# Designing a minibinder for a TPM domain-containing protein

The target is a TPM domain-containing protein from the PVC group.

Target sequence: MRRSTNPSKFLTPAESRQVTAAVEQAEKFTSGEIKVTLARHCWISIESKASRLFNKLNLDRTRHRNCVMILLVLTNHEFHIHGDQGIHERVGQEFWDDVRDRMSVCFKEDRFGDGLAEGVRLIGEKLAQFFPPLADDTDEISNHIAHHE

Starting binder: ERKRRRKLEFEFEVLANLEAIKEFFKEFMKNLGFDEDEIEEFLDDIEDVFNKNGDDDKRFTVTIELELEFEEDDDDDEEWKIVSFQFKLKAI

Structure prediction before any mutation:
């Protein structure tokens, strides 16, 4: 059966829960964020669309420039992993290539939940190596009030 | 399996400004049955290519890909059907 190209219907409910759980699990161990973005079409280079969406979602605003976005285009299944400068400086192209290869295997088998979750997991492990969780948000709020405002 | 598939690909260059690209592809996409949300997504994509100066002409490579399928389920009404239509614009 062919999948809907509607972003809200592309993933089954089980797949959506799987990917959401993978993101939540990965983000427990890092100050970085991982965003999975579904777009129906991409009529320009996927790199350009990914860069625009990354900025539009304010993912370039973290202190350590350590957010990563996976963009999946639903009509043709092309996808792109966009890592911000902080993480891009720390990993080599071989890492990104390996993640893409692993995700591709799943996507070719119509296992998009598995593929997205695997990509999120691999990216999360790498983020955890370089960007451990920040201090408790309560402590940071208290420090802001005490120090400057 | 009696189903046969063909892939046709066309590639050409065009020189156009933002308004010309928008006007042409809006009508083109409408005639192919794209809905208003899909067309708006295209307009968002192409505005990024032009950035701040939509009046300036830019060169684009346009790639159009069609997939056609011949179906035999109605032998009296043999026909080729478009099963996939995609295009890409790449600024040069």
């Amino acid at each position: 059966m062919r999948r809907s190209t509607n972003p809200s219907k592309f993933l089954t409910p089980a797949e959506s829960r799987q990917v959401t759980a993978a993101v939540e699990q990965a983000e427990k161990f890092t100050s970085g964020e991982i965003k999975v973005t579904l777009a129906r079409h991409c009529w320009i280079s996927i790199e350009s669309k990914a860069s625009r969406l990354f900025n539009k979602l304010n993912l370039d605003r973290t202190r350590h420039r350590n957010c990563v976005m996976i963009l999946l285009v639903l009509t043709n299944h092309e996808f792109h992993i966009h890592g911000d400068q902080g993480i891009h400086e720390r990993v080599g192209q071989e890492f990104w290539d390996d993640v893409r290869d692993r995700m591709s295997v799943c996507f070719k088998e119509d296992r998009f939940g598995d593929g997205l979750a695997e990509g999120v997991r691999l990216i999360g492990e790498k983020l955890a190596q370089f960007f451990p969780p920040l201090a408790d948000d309560t402590d940071e709020i208290s420090n802001h009030i005490a120090h400057h405002e | 399996e009696r189903k046969r598939r063909r892939k046709l690909e066309f590639e050409f260059e065009v020189l156009a400004n933002l308004e010309a690209i928008k006007e042409f592809f809006k009508e083109f996409m409408k005639n192919l049955g794209f809905d208003e949300d899909e067309i708006e997504e295209f307009l968002d994509d192409i505005e990024d290519v032009f950035n701040k100066n939509g009046d300036d002409d830019k060169r684009f490579t346009v790639t159009i890909e069609l997939e056609l399928e011949f179906e035999e389920d109605d032998d009296d009404d043999e026909e080729w059907k478009i099963v996939s239509f995609q295009f890409k614009l790449k600024a040069i």

Every structure and outcome here is a computed prediction, and none comes from an experiment.

## The second helix and third strand

The binder's Asp44 grazes the target's Arg52, and its Leu89 forms a backbone hydrogen bond with the target's Trp43. Does a variant with methionine in place of Asp44 and tryptophan in place of Leu89 outperform the starting design?

Prediction: No, it falls far short. No reliable bound arrangement emerges, and either mutation could be responsible.

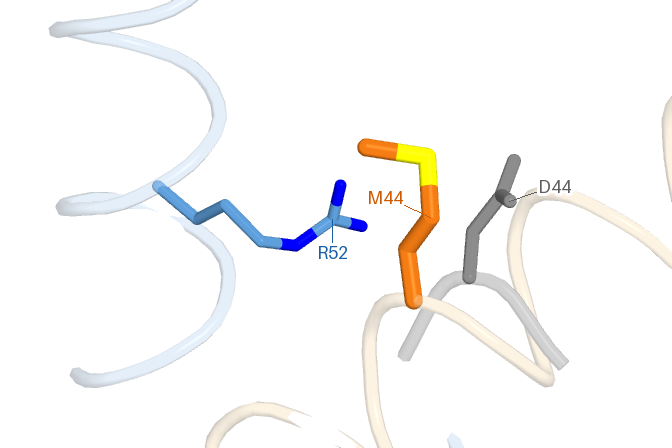
Methionine in place of Asp44 near Arg52, with the old side chain gray, the new one orange and target residues blue. Only one of the repeated predictions is pictured each time, with dashes for its possible hydrogen bonds; the text follows the consensus of the predictions, so the two can differ.

The binder's Glu41 contacts the target's His41, hydrogen-bonds to its backbone and forms a salt bridge with Lys49. The binder's Phe87 rests on the target's Trp43. Do methionine in place of Glu41 and aspartate in place of Phe87 make a poorer binder?

Prediction: Yes, a far poorer one, with no dependable pose. Losing a charge pair and an aromatic contact could each hurt.

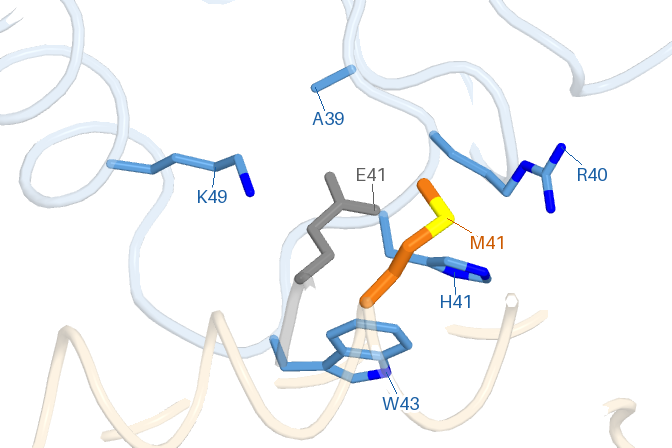
Methionine in place of Glu41, overlaid on the earlier pose, with target residues including His41 and Lys49.

Might isoleucine in place of Phe87, the ring against the target's Trp43, be expected to weaken binding by itself?

Prediction: Yes, poorer binding is expected. Isoleucine still touches Trp43, but its smaller, branched side chain probably covers the flat indole less well.

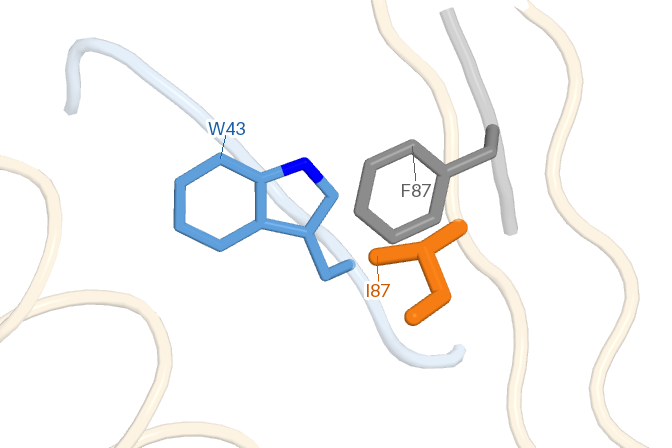
Isoleucine in place of Phe87 beside the target's Trp43.

If the binder carries only leucine in place of Glu41, the partner of the target's His41 and Lys49, does binding get stronger?

Prediction: No, it weakens greatly, and the pose becomes uncertain. Leucine offers neither charge nor side-chain hydrogen bonds, which this polar patch seems to need.

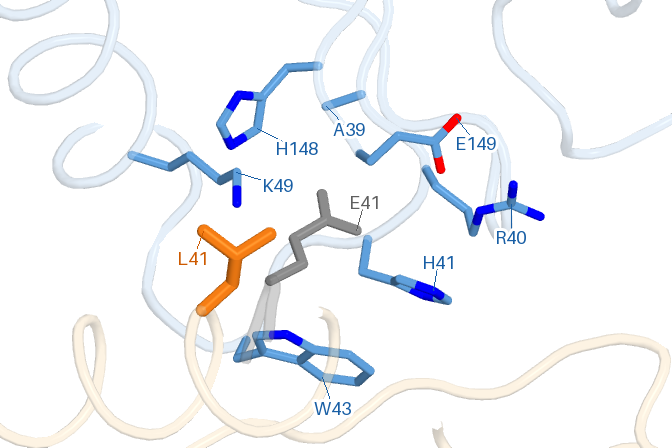
Leucine in place of Glu41, with target residues including His41, Lys49 and His148.

Good or bad for binding: aspartate in place of Glu41, by the target's His41 and Lys49, plus valine in place of Phe87, against its Trp43?

Prediction: Bad. Asp41 keeps the Lys49 salt bridge and meets the target's Trp43 and His148, but Val87 loses steady contact, and the binder's Asp45 stops packing on Lys49. Given the isoleucine result, valine is the likelier cause.

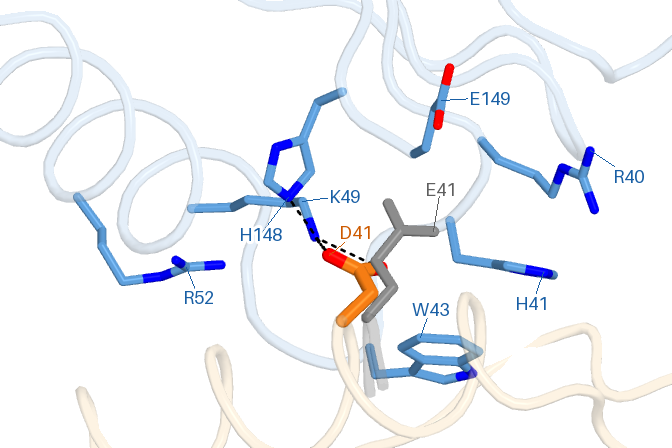
Aspartate in place of Glu41, with target residues including Trp43, Lys49 and His148.

The binder's Val83 has no lasting target contact. Does threonine in place of Val83, with aspartate again in place of Glu41 beside the target's His41 and Lys49, outperform the starting design?

Prediction: Yes, it does, and both mutations carry forward into the best design so far. Asp41 pairs with Lys49 and hydrogen-bonds to the target's His148, while the binder's Glu67 gains a salt bridge with the target's Arg2. Thr83 stays out of contact, so the shorter acid may be what helps, though this step cannot separate them.

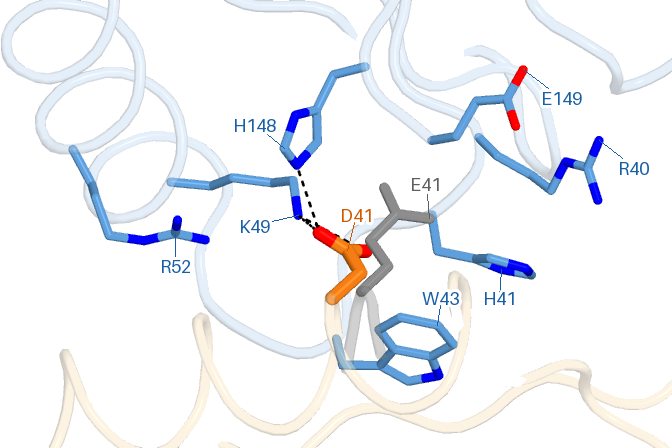
Aspartate in place of Glu41 amid the target's His41, Lys49 and His148.

## Around the target's Trp43 loop

The binder's Asp45 hydrogen-bonds to the backbone of the target's Trp43, lies against Ile44 and Lys49, and forms salt bridges with Lys49 and Arg52. Does asparagine in place of Asp45 make a poorer binder than the best design so far?

Prediction: Yes, a much poorer one. Asn45 merely packs on Trp43, and the binder's Asp41 loses its links to Lys49 and His148. The two side chains are similar in size, so the missing charge probably matters.

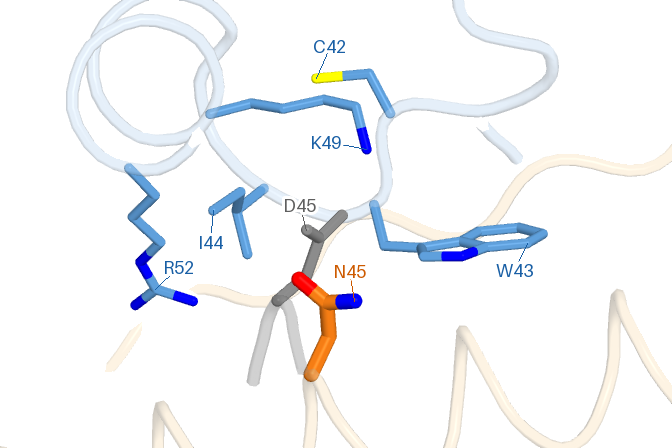
Asparagine in place of Asp45 near the target's Trp43, Lys49 and Arg52.

The binder's Ser84, in the third strand, makes no steady contact. Might leucine in place of Ser84 be expected to weaken binding?

Prediction: No, binding should be similar. Leucine does not engage the target either, and Ser84 stays.

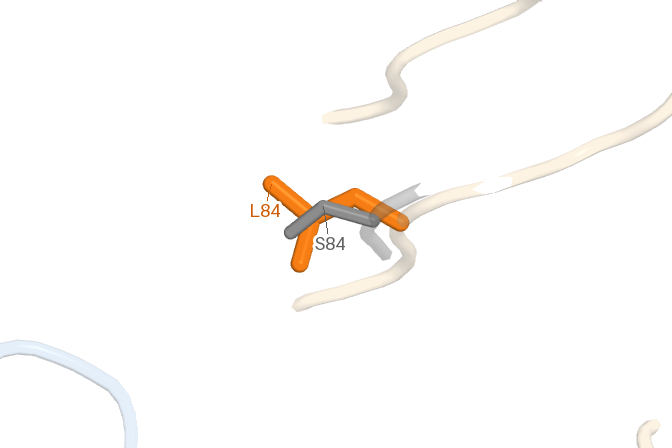
Leucine in place of Ser84, with no target residue near enough to draw.

The binder's Gln86 brushes the target's Thr75 and Asn76. Its Lys88 hydrogen-bonds to the backbone of the target's Cys42 and Ile44, touches Trp43 and pairs with Glu78. With glutamate in place of Gln86 and phenylalanine in place of Lys88, does binding get stronger?

Prediction: No, it weakens sharply. Neither new residue holds a contact, and the binder's Leu89 and Glu67 lose their bonds to the target. Phenylalanine cannot replace lysine's polar links, although Glu86 may share the blame.

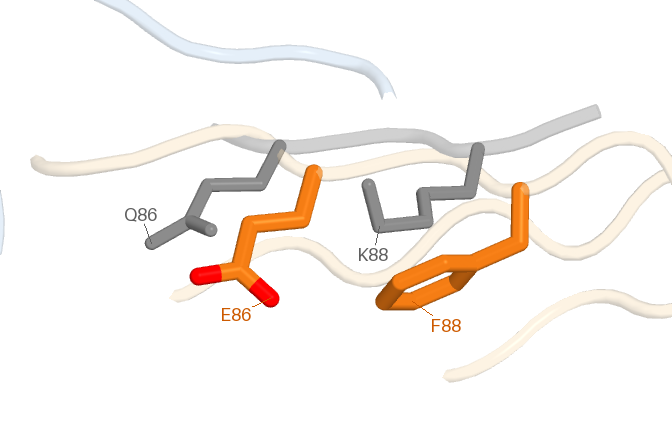
Phenylalanine in place of Lys88 and glutamate in place of Gln86, with the old binder overlaid on the new pose and no target residue near enough to draw.

Good or bad for binding: glutamate in place of Asp45, which links the target's Trp43 and Ile44 with its Lys49 and Arg52?

Prediction: Good, and this becomes the best design so far. Glu45 gives up Arg52 but keeps the Lys49 salt bridge, lies along Cys42, Trp43 and Ile44, and hydrogen-bonds to the backbone of the latter two. The binder's Ile46 now meets Ile44 too. The extra methylene seems to extend the reach while preserving the charge.

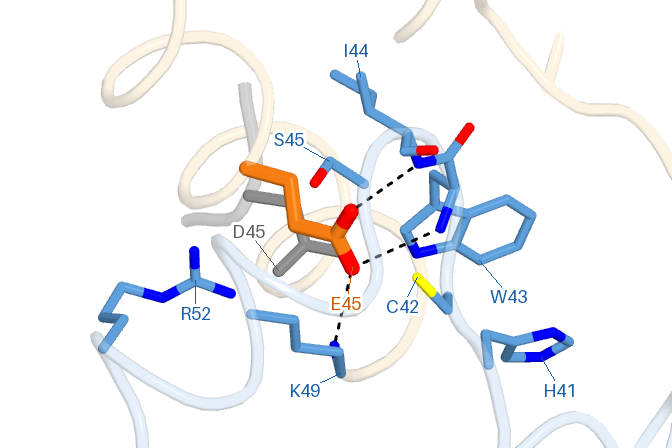
Glutamate in place of Asp45 alongside the target's Cys42, Trp43, Ile44 and Lys49.

## The side chains against Trp43 and their neighbors

Phe87 still rests on the target's Trp43. With Asp41 and Glu45 now in the binder, does isoleucine in place of Phe87 outperform the best design so far?

Prediction: No, it underperforms badly. Ile87 touches Trp43, but the binder's Lys88 no longer packs on the target's Cys42. The ring again appears to fit better.

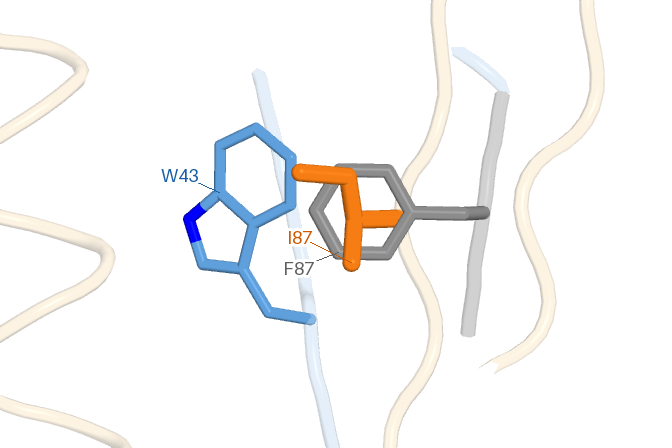
Isoleucine in place of Phe87 next to the target's Trp43.

Phe34, in a binder loop, also leans on the target's Trp43. Does isoleucine in place of Phe34 make a poorer binder?

Prediction: Yes, far poorer. Ile34 keeps that contact, but the binder's Asp41 loses its hydrogen bonds to Trp43 and His148, and Glu45 leaves Cys42. Phenylalanine's shape may help align these neighbors.

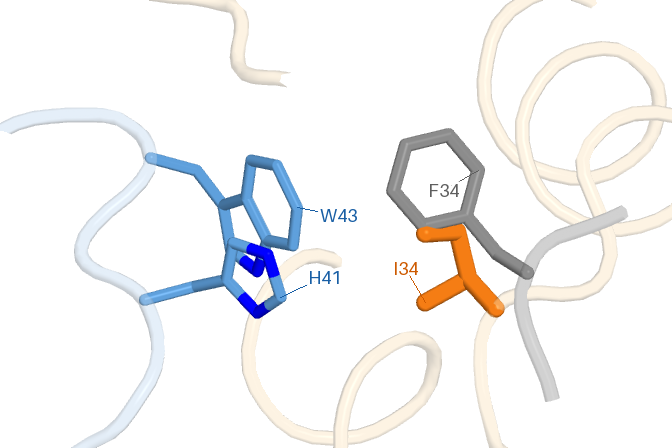
Isoleucine in place of Phe34 near the target's His41 and Trp43.

The binder's Glu38 packs on the target's Arg40 and His41, with a salt bridge to the first and a hydrogen bond to the second. Its Lys88 engages the target's Cys42, Trp43 and Glu78. Might aspartate in place of Glu38, with arginine in place of Lys88, be expected to weaken binding?

Prediction: Yes, poorer binding is expected. Asp38 retains only the salt bridge, while Arg88 keeps Glu78 and shifts its backbone bond from Cys42 to Ile44. The shorter acid's lost contacts may explain it, but neither mutation is tested alone.

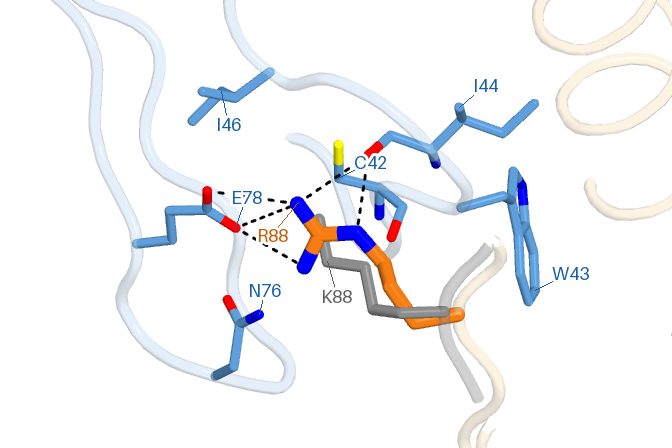
Arginine in place of Lys88, with target residues including Cys42, Trp43, Ile44 and Glu78.

The binder's Phe34 packs on the target's Trp43, and Leu89 bonds to that residue's backbone. With tyrosine in place of Phe34 and tryptophan in place of Leu89, does binding get stronger?

Prediction: No, it gets much weaker. Tyr34 stays on Trp43, but the backbone bond disappears and the binder's Glu45 loses some packing. Both variants carrying Trp89 fare badly, suggesting that its bulk displaces the strand, though neither isolates it.

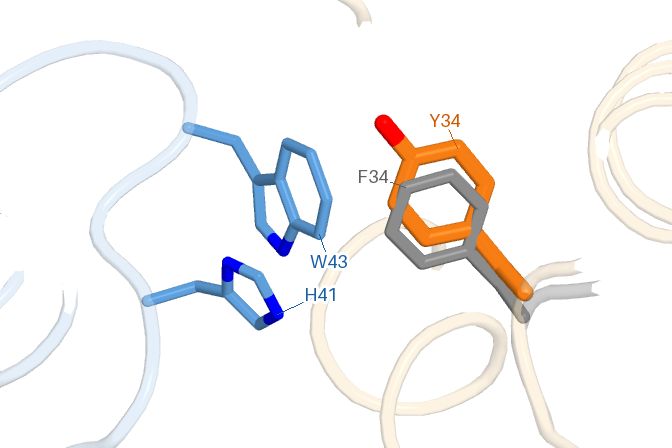
Tyrosine in place of Phe34 near the target's His41 and Trp43.

## The binder's strands and acidic helix face

The binder's Glu65 has no stable target contact, and its Ser84 just skims the target's Arg2. Good or bad for binding: threonine in place of Glu65 with leucine in place of Ser84?

Prediction: Neither good nor bad, and neither mutation is kept. Thr65 remains clear of the target and Leu84 only grazes its Thr75, so both positions seem peripheral.

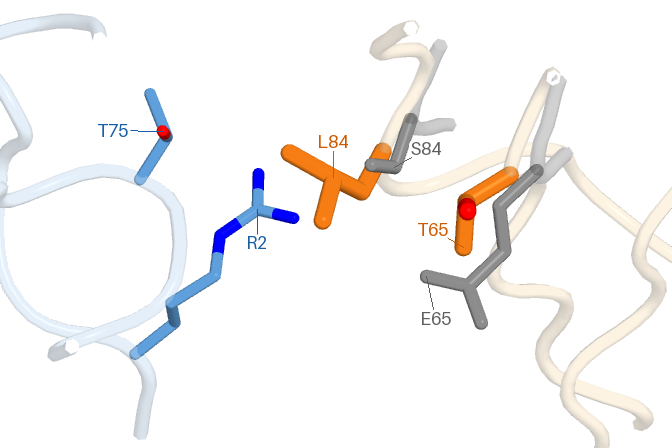
Leucine in place of Ser84 and threonine in place of Glu65, with the target's Arg2 and Thr75.

The binder's Asp41 hydrogen-bonds to the target's Trp43 and His148 and pairs with Lys49. Does restoring glutamate in place of Asp41 outperform the best design so far?

Prediction: No, it does far worse. Glu41 pairs with Lys49 and Arg52 but loses both hydrogen bonds, while the binder's Glu45 and Ile46 lose contacts with the target's loop. This isolates aspartate's advantage, at least alongside Glu45, where a longer acid may crowd the site.

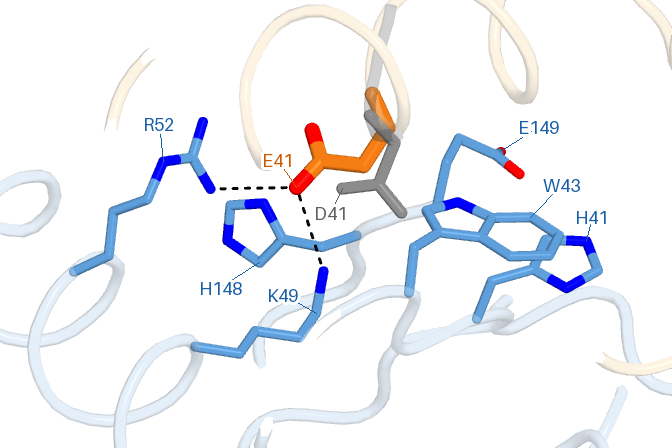
Glutamate in place of Asp41, with target residues including Trp43, Lys49, Arg52 and His148.

## What this target wants from a binder

The best design overall has aspartate in place of Glu41, glutamate in place of Asp45 and threonine in place of Val83. It is predicted to bind far better than the starting design, with a confidently modelled interface.

Final binder: ERKRRRKLEFEFEVLANLEAIKEFFKEFMKNLGFDEDEIEDFLDEIEDVFNKNGDDDKRFTVTIELELEFEEDDDDDEEWKITSFQFKLKAI

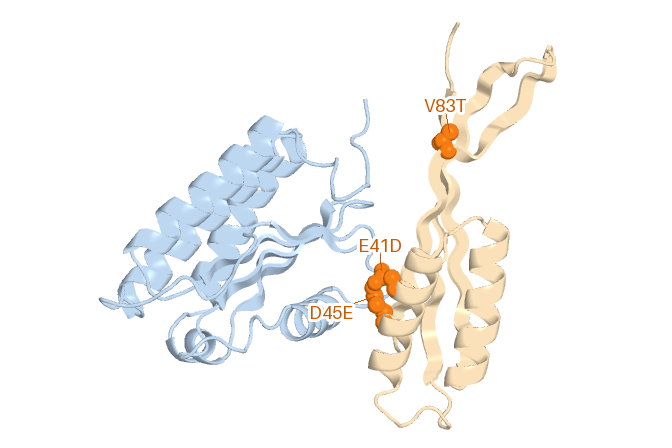
The final complex, with the target pale blue, the binder pale orange and the side chains that differ from the start as orange spheres.

The predictions favor a hydrophobic cradle for the target's Trp43, formed by the binder's Met29, Phe34, Phe42 and Phe87, with Ile46 and Val49 against the target's Ile44. Phenylalanine does better than isoleucine at both 34 and 87.

Along the binder's second helix, they favor acids of particular lengths: a short Asp41 and a longer Glu45, both paired with the target's Lys49. Glu38 and Asp48 meet the target's Arg40 and Arg52. On the third strand, the favored design keeps Lys88 for the target's Glu78 and Leu89 for the backbone bond to Trp43, while binder positions 65 and 84 appear tolerant.

The predictions argue against neutral side chains at binder positions 41 and 45 and against giving up the rings at 34 and 87. Less certainly, since these mutations only come in pairs, they also disfavor a shorter acid at 38 and bulky aromatics at 88 or 89.